Researcher: Which surface of the target does the binder cover?

Modeller: A mostly helical face of a cullin neddylation domain-containing protein from Kingdonia uniflora, along with nearby loops. The structures and outcomes here are all computed, so they are plausible but have not been checked by measurement.

Researcher: The target sequence is: MDFFEFNSKFTHTRTELKTPLLLTEEERWDKKTRIFEFINQNKTSEIDAMIIKVMKNHKVLAHQQLAKCVIELSKTFQPDEETIKKRIESLIEHRYMRRDELNDRKYWYVP

The starting nanobody is: QVQLVESGGGLVQAGGSLRLSCAASESISSFYAMGWFRQAPGPEREFVATIVISGGLTYYRNSVKGRFTISRDNAKNTVYLQMNNMKPEDTAVYYCAAQRRPGLPRAESYDYWGQGTQVTVSS

Predicted complex (target, then binder):
């Protein structure tokens, strides 16, 4: 099985190929357990942390750029745009960020 | 200087309950989150529970979920940890901590720490 899948790699893109599982059964169980726990936990704090990390690094970003960065940082889940927007609004309300005076779709980091 | 003062620790038999309190010297609404960590004999403090102050969202270590409840009282500037159905493995020094700015629920994200209160669960 695994040998035949390697021999066909030139006909696949990376995202379309289902690679054989090379992990031991214990590693597979541990990985599934971590994913399950992560999926079942509230993601608010992680989204807030990612937004603030990105804003601290860039100082100023347009909404679309900030949302794209947060989605790219989310290795194990994909927050939707509405969730990211709600977290941005909460972080602005509590003064961790602010809106640009002239463009309300542009945000500044507040140290 | 921010001060966090824990109380409510002590000795409890397995299956019993304790309630820890953490009083802050300033308004807890100035923090992003507050939480509890614990340290048994060994090198590392482990995360127990945290509460995001605005909105009240909570996170728990899996081994305490369903047994422990974190809550807050903004008027008293106090965070609580209700610990039910306690087990000997819950024995540790429990630390209150506060996080000024958003970060992951890990010790490195917490800026202020209490001195700790001993919790001992006997068989």
């Amino acid at each position: 099985m695994d040998f035949f899948e390697f021999n066909s790699k030139f006909t696949h893109t990376r995202t379309e190929l289902k690679t054989p599982l090379l992990l031991t059964e214990e590693e597979r169980w541990d990985k599934k357990t971590r994913i399950f726990e992560f999926i079942n936990q509230n993601k608010t704090s992680e989204i807030d942390a990612m937004i603030i990390k990105v804003m601290k690094n860039h100082k100023v970003l347009a909404h679309q750029q900030l949302a794209k960065c947060v989605i790219e940082l989310s290795k194990t889940f994909q927050p939707d745009e509405e969730t990211i927007k709600k977290r941005i609004e909460s972080l602005i309300e509590h003064r961790y960020m602010r809106r640009d005076e002239l463009n309300d779709r542009k945000y500044w980091y507040v140290p | 200087q921010v001060q966090l003062v824990e109380s409510g620790g002590g000795l409890v038999q397995a299956g019993g309950s304790l309630r820890l309190s953490c009083a802050a010297s300033e308004s807890i609404s100035s923090f992003y989150a507050m939480g509890w960590f614990r340290q048994a004999p060994g090198p590392e403090r482990e995360f127990v529970a945290t509460i995001v102050i605005s909105g009240g969202l909570t996170y728990y270590r899996n081994s305490v979920k369903g047994r422990f409840t974190i809550s807050r009282d903004n008027a008293k500037n106090t965070v609580y940890l209700q610990m039910n159905n306690m087990k000997p493995e819950d024995t540790a020094v429990y630390y209150c901590a506060a996080q000024r700015r958003p970060g992951l629920p890990r010790a490195e994200s917490y800026d202020y720490w209490g001195q700790g209160t001993q919790v001992t669960v006997s068989s």

Both are numbered sequentially, without an antibody scheme. Is the first candidate, Y32S/Y59W/P102I, expected to enhance or reduce affinity?

Modeller: It is expected to reduce it greatly. In the starting binder, Y32 hydrogen-bonds to target D48 and packs against D48 and Y96. Binder Y59 lies against target N42 and S45, bonding to the backbone of T44 and S45, while binder P102 rests on target D48, I52 and Y96. With all three replaced, no reliable pose emerges, and no single swap can be blamed.

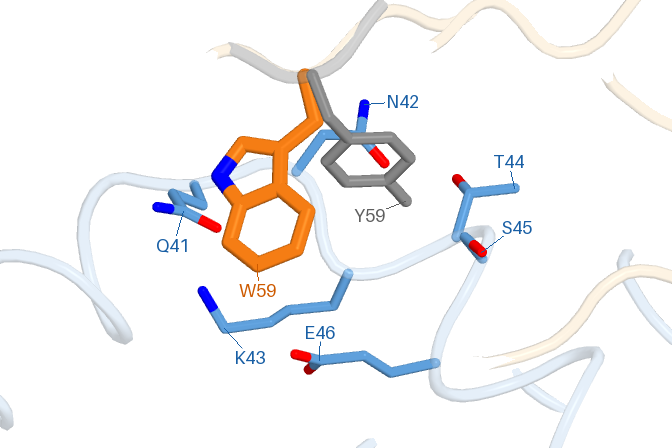
Y59W placed on the earlier pose near target N42, T44 and S45, with the old side chain gray, the new one orange and target residues blue. Only one of the repeated predictions is pictured each time, with dashes for its possible hydrogen bonds; a bond that most other predictions lack is treated as absent in the text.

Researcher: Would R101L make the binder bind any differently?

Modeller: Yes, far more weakly, by prediction. R101, in the binder's CDR3, packs against target Y96 and P111 and hydrogen-bonds to the backbone of V110. The leucine variant has no dependable placement, perhaps because this side chain is shorter and cannot donate a hydrogen bond.

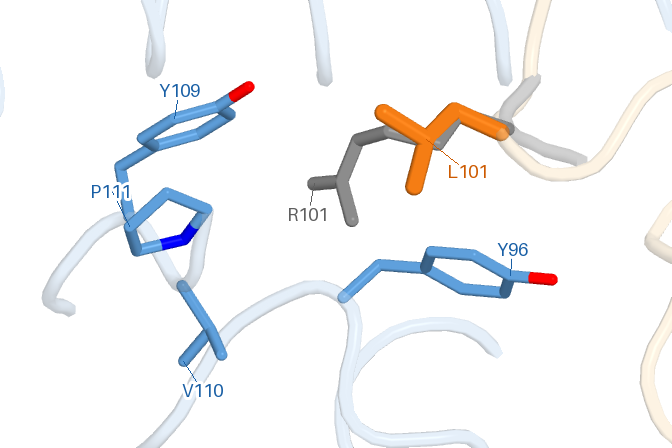
R101L placed on the earlier pose beside target Y96, Y109, V110 and P111.

Researcher: Does R100T loosen the hold on the target?

Modeller: Yes, the modelled hold is much reduced, and the pose becomes uncertain. Binder R100 bonds to target Y96 through its backbone, which threonine could also do, so the contacts don't explain the loss. Branched threonine may alter the shape of CDR3.

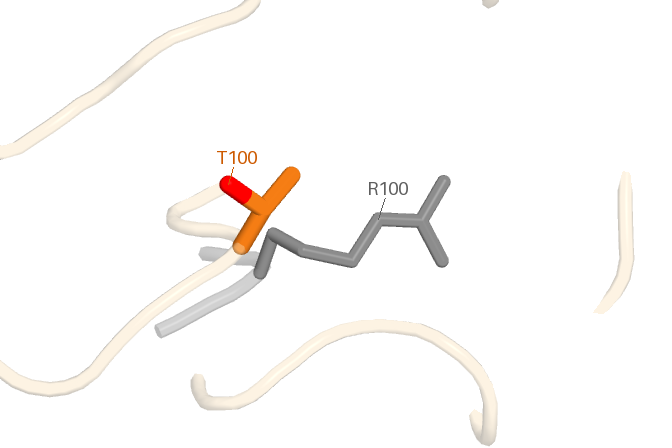
R100T, with no target residue near enough to draw.

Researcher: Does P105S help or hurt?

Modeller: It is predicted to hurt badly. Binder P105 only grazes target S45, yet with serine the complex has no convincing arrangement. Proline restricts the backbone, so it may be bracing CDR3 in this design.

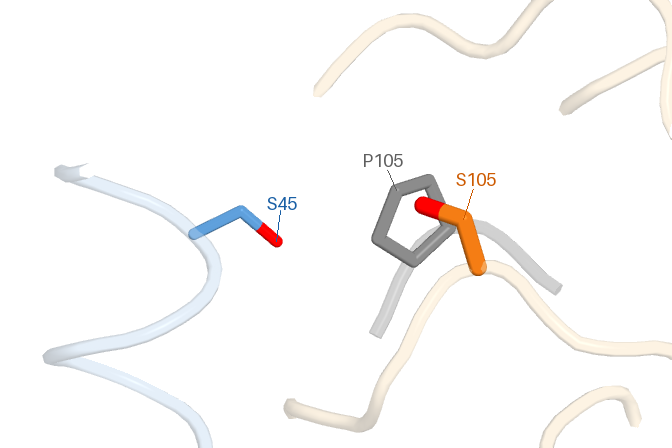
P105S beside target S45.

Researcher: Will the target be bound less tightly after S54Y?

Modeller: Yes, much less tightly, in the prediction. S54, in the binder's CDR2, sits against target H94, and the tyrosine variant finds no trustworthy pose. Its long ring and hydroxyl may need more room than this spot offers.

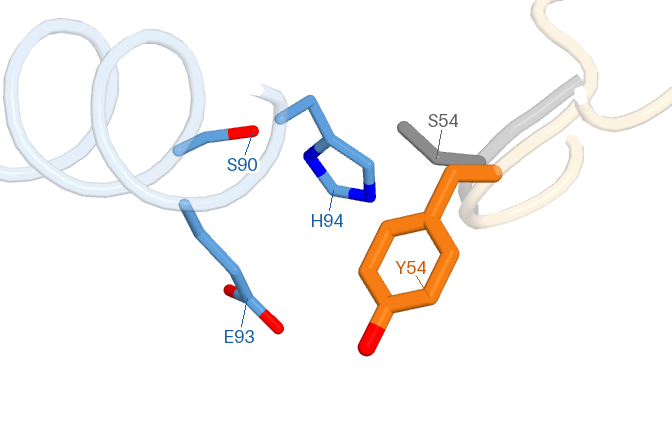
S54Y placed on the earlier pose near target S90, E93 and H94.

Researcher: Does L57Y weaken binding?

Modeller: No, it strengthens predicted binding. Leucine at this CDR2 position packs against target T44, whereas tyrosine reaches both T44 and N42 as the pose shifts. A broad ring with a polar tip plausibly suits these polar neighbours better. This candidate becomes the running best.

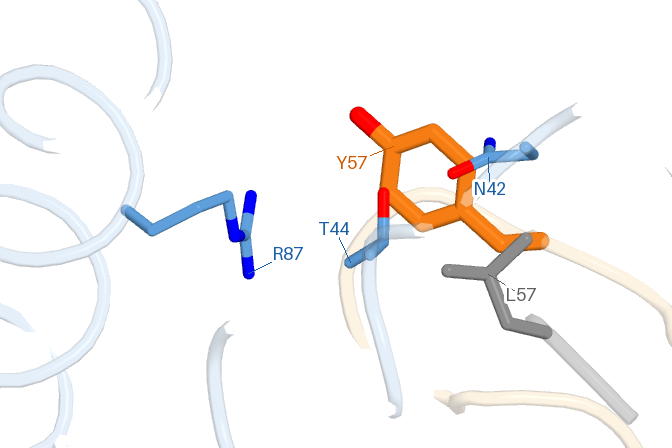
L57Y with target N42, T44 and R87.

Researcher: Is L104F expected to raise or lower affinity?

Modeller: It is expected to lower it sharply. Binder L104 packs against target W29 in the current pose, and phenylalanine leaves the binder without a reliable position. The larger ring may be hard to accommodate with CDR3 arranged as it is here.

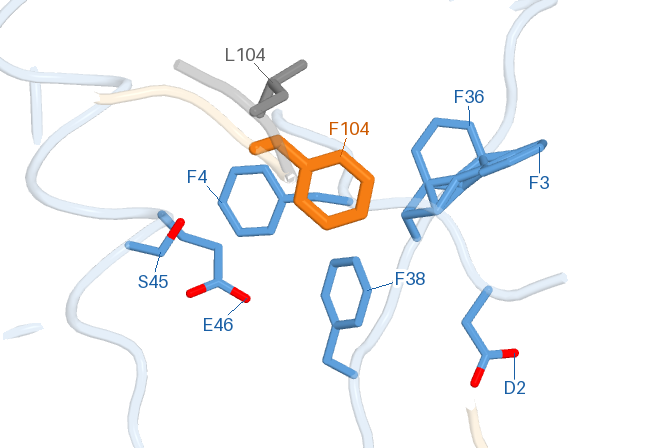
L104F placed on the earlier pose near target F3, F4, F36, F38, S45 and E46.

Researcher: Would P105E bind any differently from the running best?

Modeller: Yes, it is predicted to bind far more weakly. Where the binder's proline just brushes target S45, glutamate forms a hydrogen bond to it, and the pose moves. The gained bond doesn't account for the outcome; losing proline's stiffness may cost more than it returns.

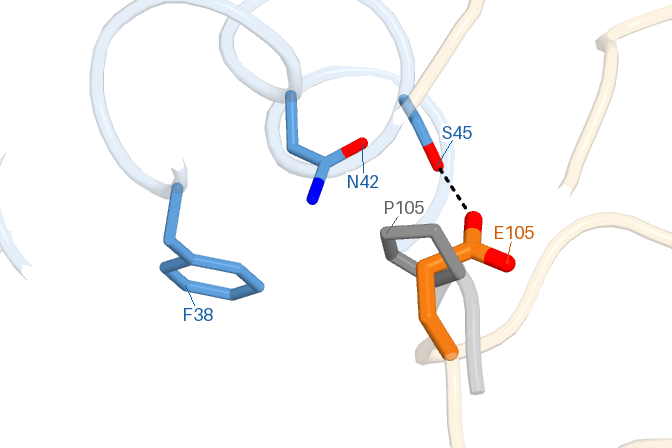
P105E with target F38, N42 and S45.

Researcher: Does Y32M/Y57L/R100N reduce the binder's hold?

Modeller: Yes, the computed hold falls steeply. This removes the binder ring that meets target D48 and Y96, reverses the swap that reached target N42, and changes the residue whose backbone bonds to target Y96. No credible pose remains, and the three effects can't be separated here.

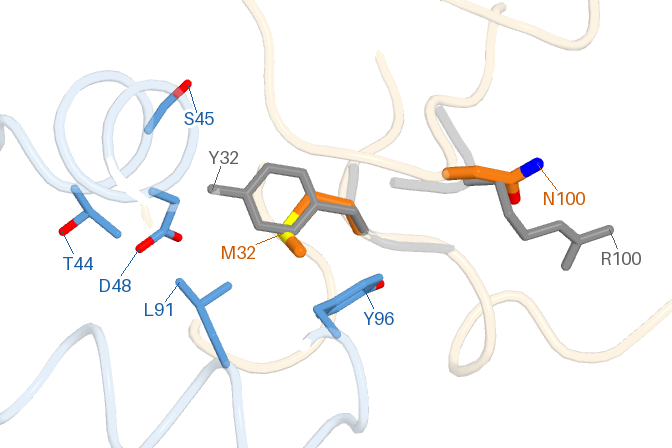
Y32M and R100N placed on the earlier pose near target T44, S45, D48, L91 and Y96.

Researcher: Does Y32M alone help or hurt?

Modeller: It hurts severely in the model, again leaving the pose unresolved. Methionine has neither the hydroxyl that bonds to target D48 nor the flat ring that packs against D48 and Y96. That suggests this CDR1 tyrosine is an anchor, and losing it could be enough to explain the previous candidate.

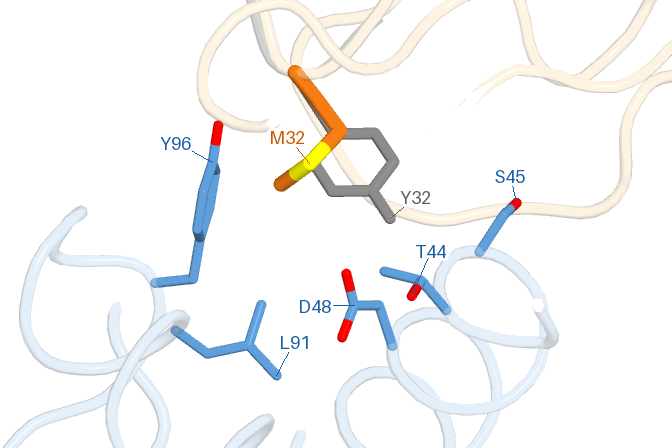
Y32M placed on the earlier pose near target D48, L91 and Y96.

Researcher: Will S54H leave the target less tightly bound?

Modeller: No, more tightly, according to the prediction. The binder's histidine keeps serine's packing against target H94 and adds a hydrogen bond to it, with a shift in pose. Its ring is smaller than tyrosine's and can donate or accept a bond, which may be why it fits. S54H joins L57Y in the running best.

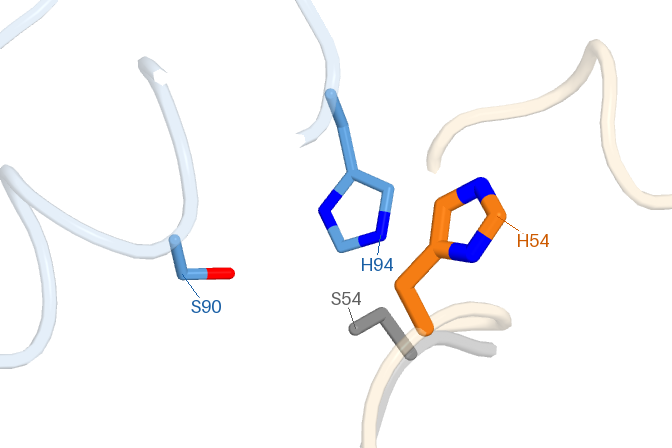
S54H with target S90 and H94.

Researcher: Does S109Y weaken binding?

Modeller: No, predicted binding looks about the same. Neither serine nor tyrosine at this position in the binder's CDR3 makes a lasting contact with the target. The running best keeps serine.

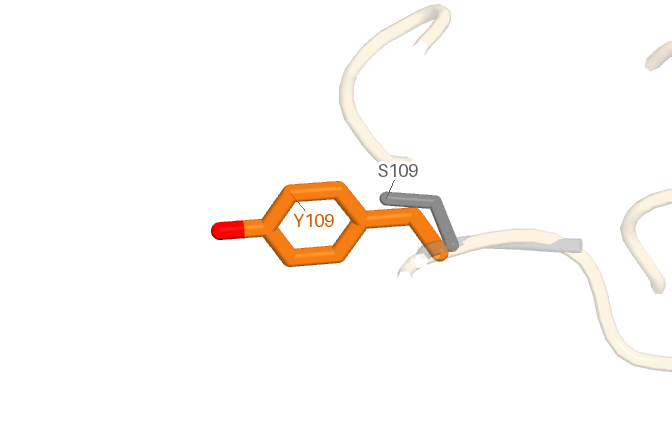
S109Y, with no target residue within drawing range.

Researcher: Is Y59S/L104F/P105E expected to enhance or reduce affinity?

Modeller: It is expected to enhance it. Binder Y59 packs against target N42 and bonds to the T44 backbone, while serine only skims N42. Binder L104, by now in faint contact with target E46 and A49, becomes a phenylalanine packed against A49, M50 and K53. Binder P105, which grazes target S45 and E46, becomes a glutamate hydrogen-bonded to S45.

Both CDR3 swaps do badly alone in an earlier design. The pose shifts here, so perhaps the smaller residue 59, or the histidine already at 54, lets the ring settle onto the helix's nonpolar surface. No single swap can take the credit, and all three enter the running best.

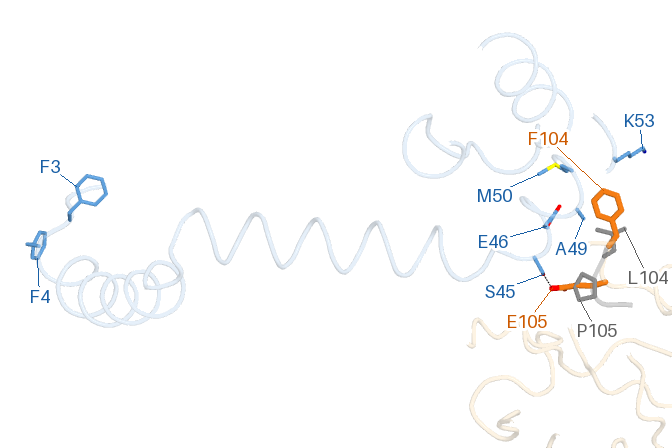
L104F and P105E with target S45, E46, A49, M50 and K53.

Researcher: Would T50A/R100D/G103D change how the binder binds?

Modeller: Yes, modelled binding is far weaker, with no settled pose. Binder T50 lightly touches target S45, G103 lightly touches S45 and A49, and R100 supplies the backbone bond to target Y96. Two new carboxylates might be repelled by target E46 and D48, or losing glycine might strain the loop, but neither cause is isolated.

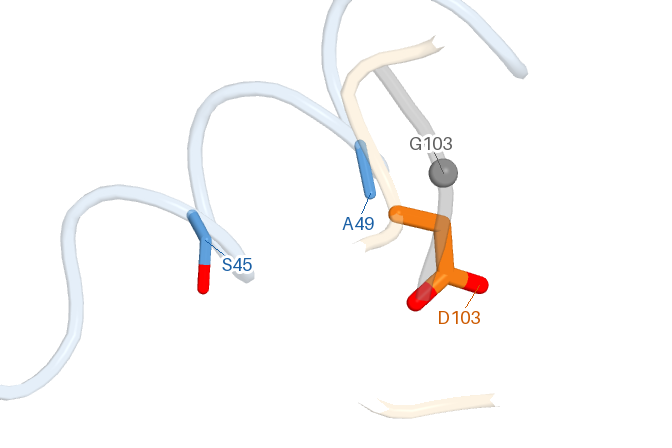
G103D placed on the earlier pose beside target S45 and A49.

Researcher: Does V52I reduce the hold?

Modeller: No, the predicted hold is essentially unchanged. Valine in the binder's CDR2 packs against target S45, and isoleucine reaches T44 as well, but binder Y57 loses its contact with target Q41. The gain and loss may cancel, and valine stays.

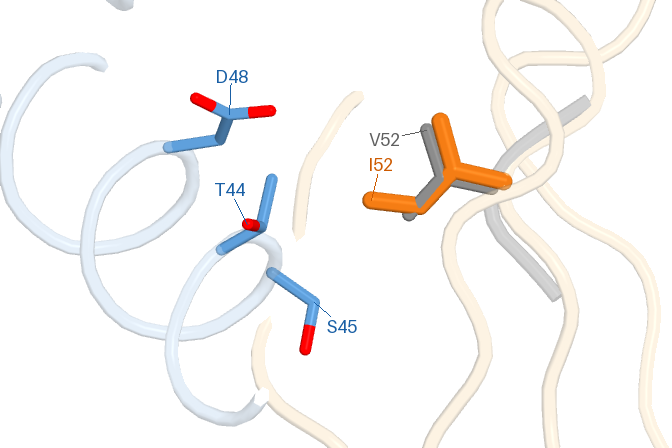
V52I with target T44, S45 and D48.

Researcher: Does R101Y help or hurt?

Modeller: It is predicted to hurt. The binder's tyrosine keeps the packing against target Y96 and P111 and the bond to the V110 backbone, and even adds packing against target Y109. These contacts don't explain the decline. Since leucine also does poorly, arginine's charge or flexible reach may matter, and it is retained.

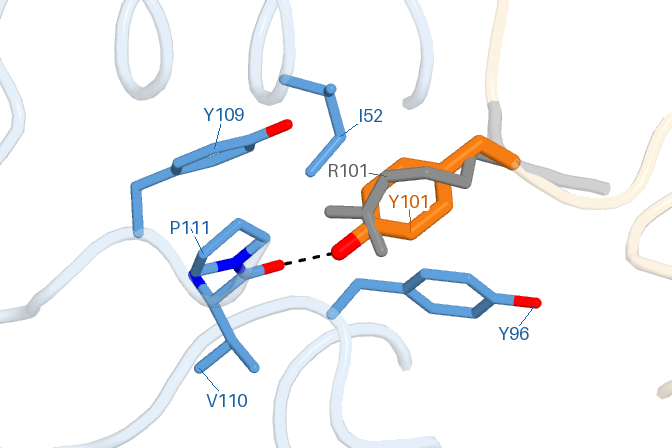
R101Y with target I52, Y96, Y109, V110 and P111.

Researcher: Will the target be bound less tightly with S109Y in the present running best?

Modeller: No, the prediction is tighter binding. Binder residue 109 still makes no persistent target contact as either serine or tyrosine, so there is no direct explanation. An indirect effect on the altered CDR3 is possible, though the earlier neutral result calls for caution. The swap is carried forward.

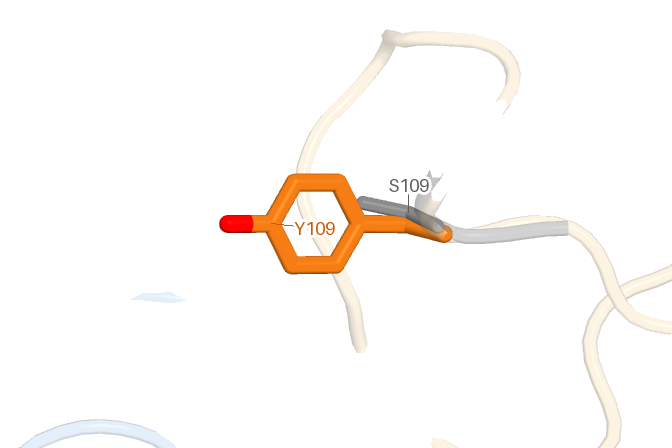
S109Y, with no target residue close enough to show.

Researcher: Does T58L weaken binding?

Modeller: No, computed binding is about level. Threonine and leucine at this CDR2 position both merely brush target N42, so the extra nonpolar bulk seems to find little use. Threonine stays.

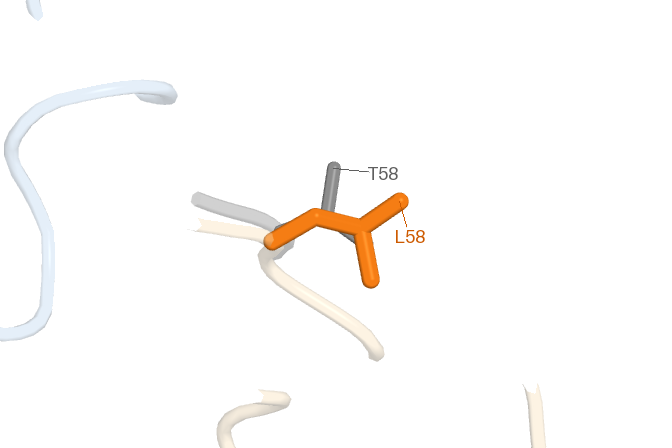
T58L, shown without target residues because none is near enough.

Researcher: Which design comes out best overall?

Modeller: The one carrying S54H/L57Y/Y59S/L104F/P105E/S109Y. It is predicted to bind far better than the start, with a confidently modelled interface. Its sequence is: QVQLVESGGGLVQAGGSLRLSCAASESISSFYAMGWFRQAPGPEREFVATIVIHGGYTSYRNSVKGRFTISRDNAKNTVYLQMNNMKPEDTAVYYCAAQRRPGFERAEYYDYWGQGTQVTVSS

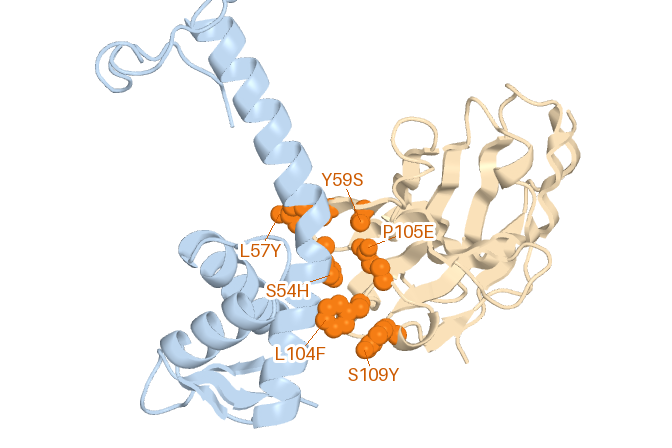
The whole final complex, with the target pale blue, the binder pale orange and side chains that differ from the start as orange spheres.

Researcher: What does this target want from a binder?

Modeller: The predictions favor keeping a core around target D48 and Y96. Binder Y32 supplies a ring and a hydroxyl, P102 packs against both residues and I52, and R100 bonds to Y96 through its backbone. Binder R101 reaches target Y96 and P111, and in the final design hydrogen-bonds to target Y109 and the V110 backbone.

In CDR2, they favor tyrosine at 57 against target Q41 and T44, a small nonpolar residue at 52 against S45, and histidine at 54 against H94, where the final model shows packing without the earlier hydrogen bond. Phenylalanine at binder 104 covers target A49, M50 and K53, and glutamate at 105 bonds to S45, but these are favored only as a set with serine at 59. Tyrosine at binder 109 is a less certain preference.

They argue against replacing binder Y32, R100 or R101, putting tyrosine at 54, or changing 104 or 105 alone in the original CDR3. An added contact does not by itself mean stronger predicted binding.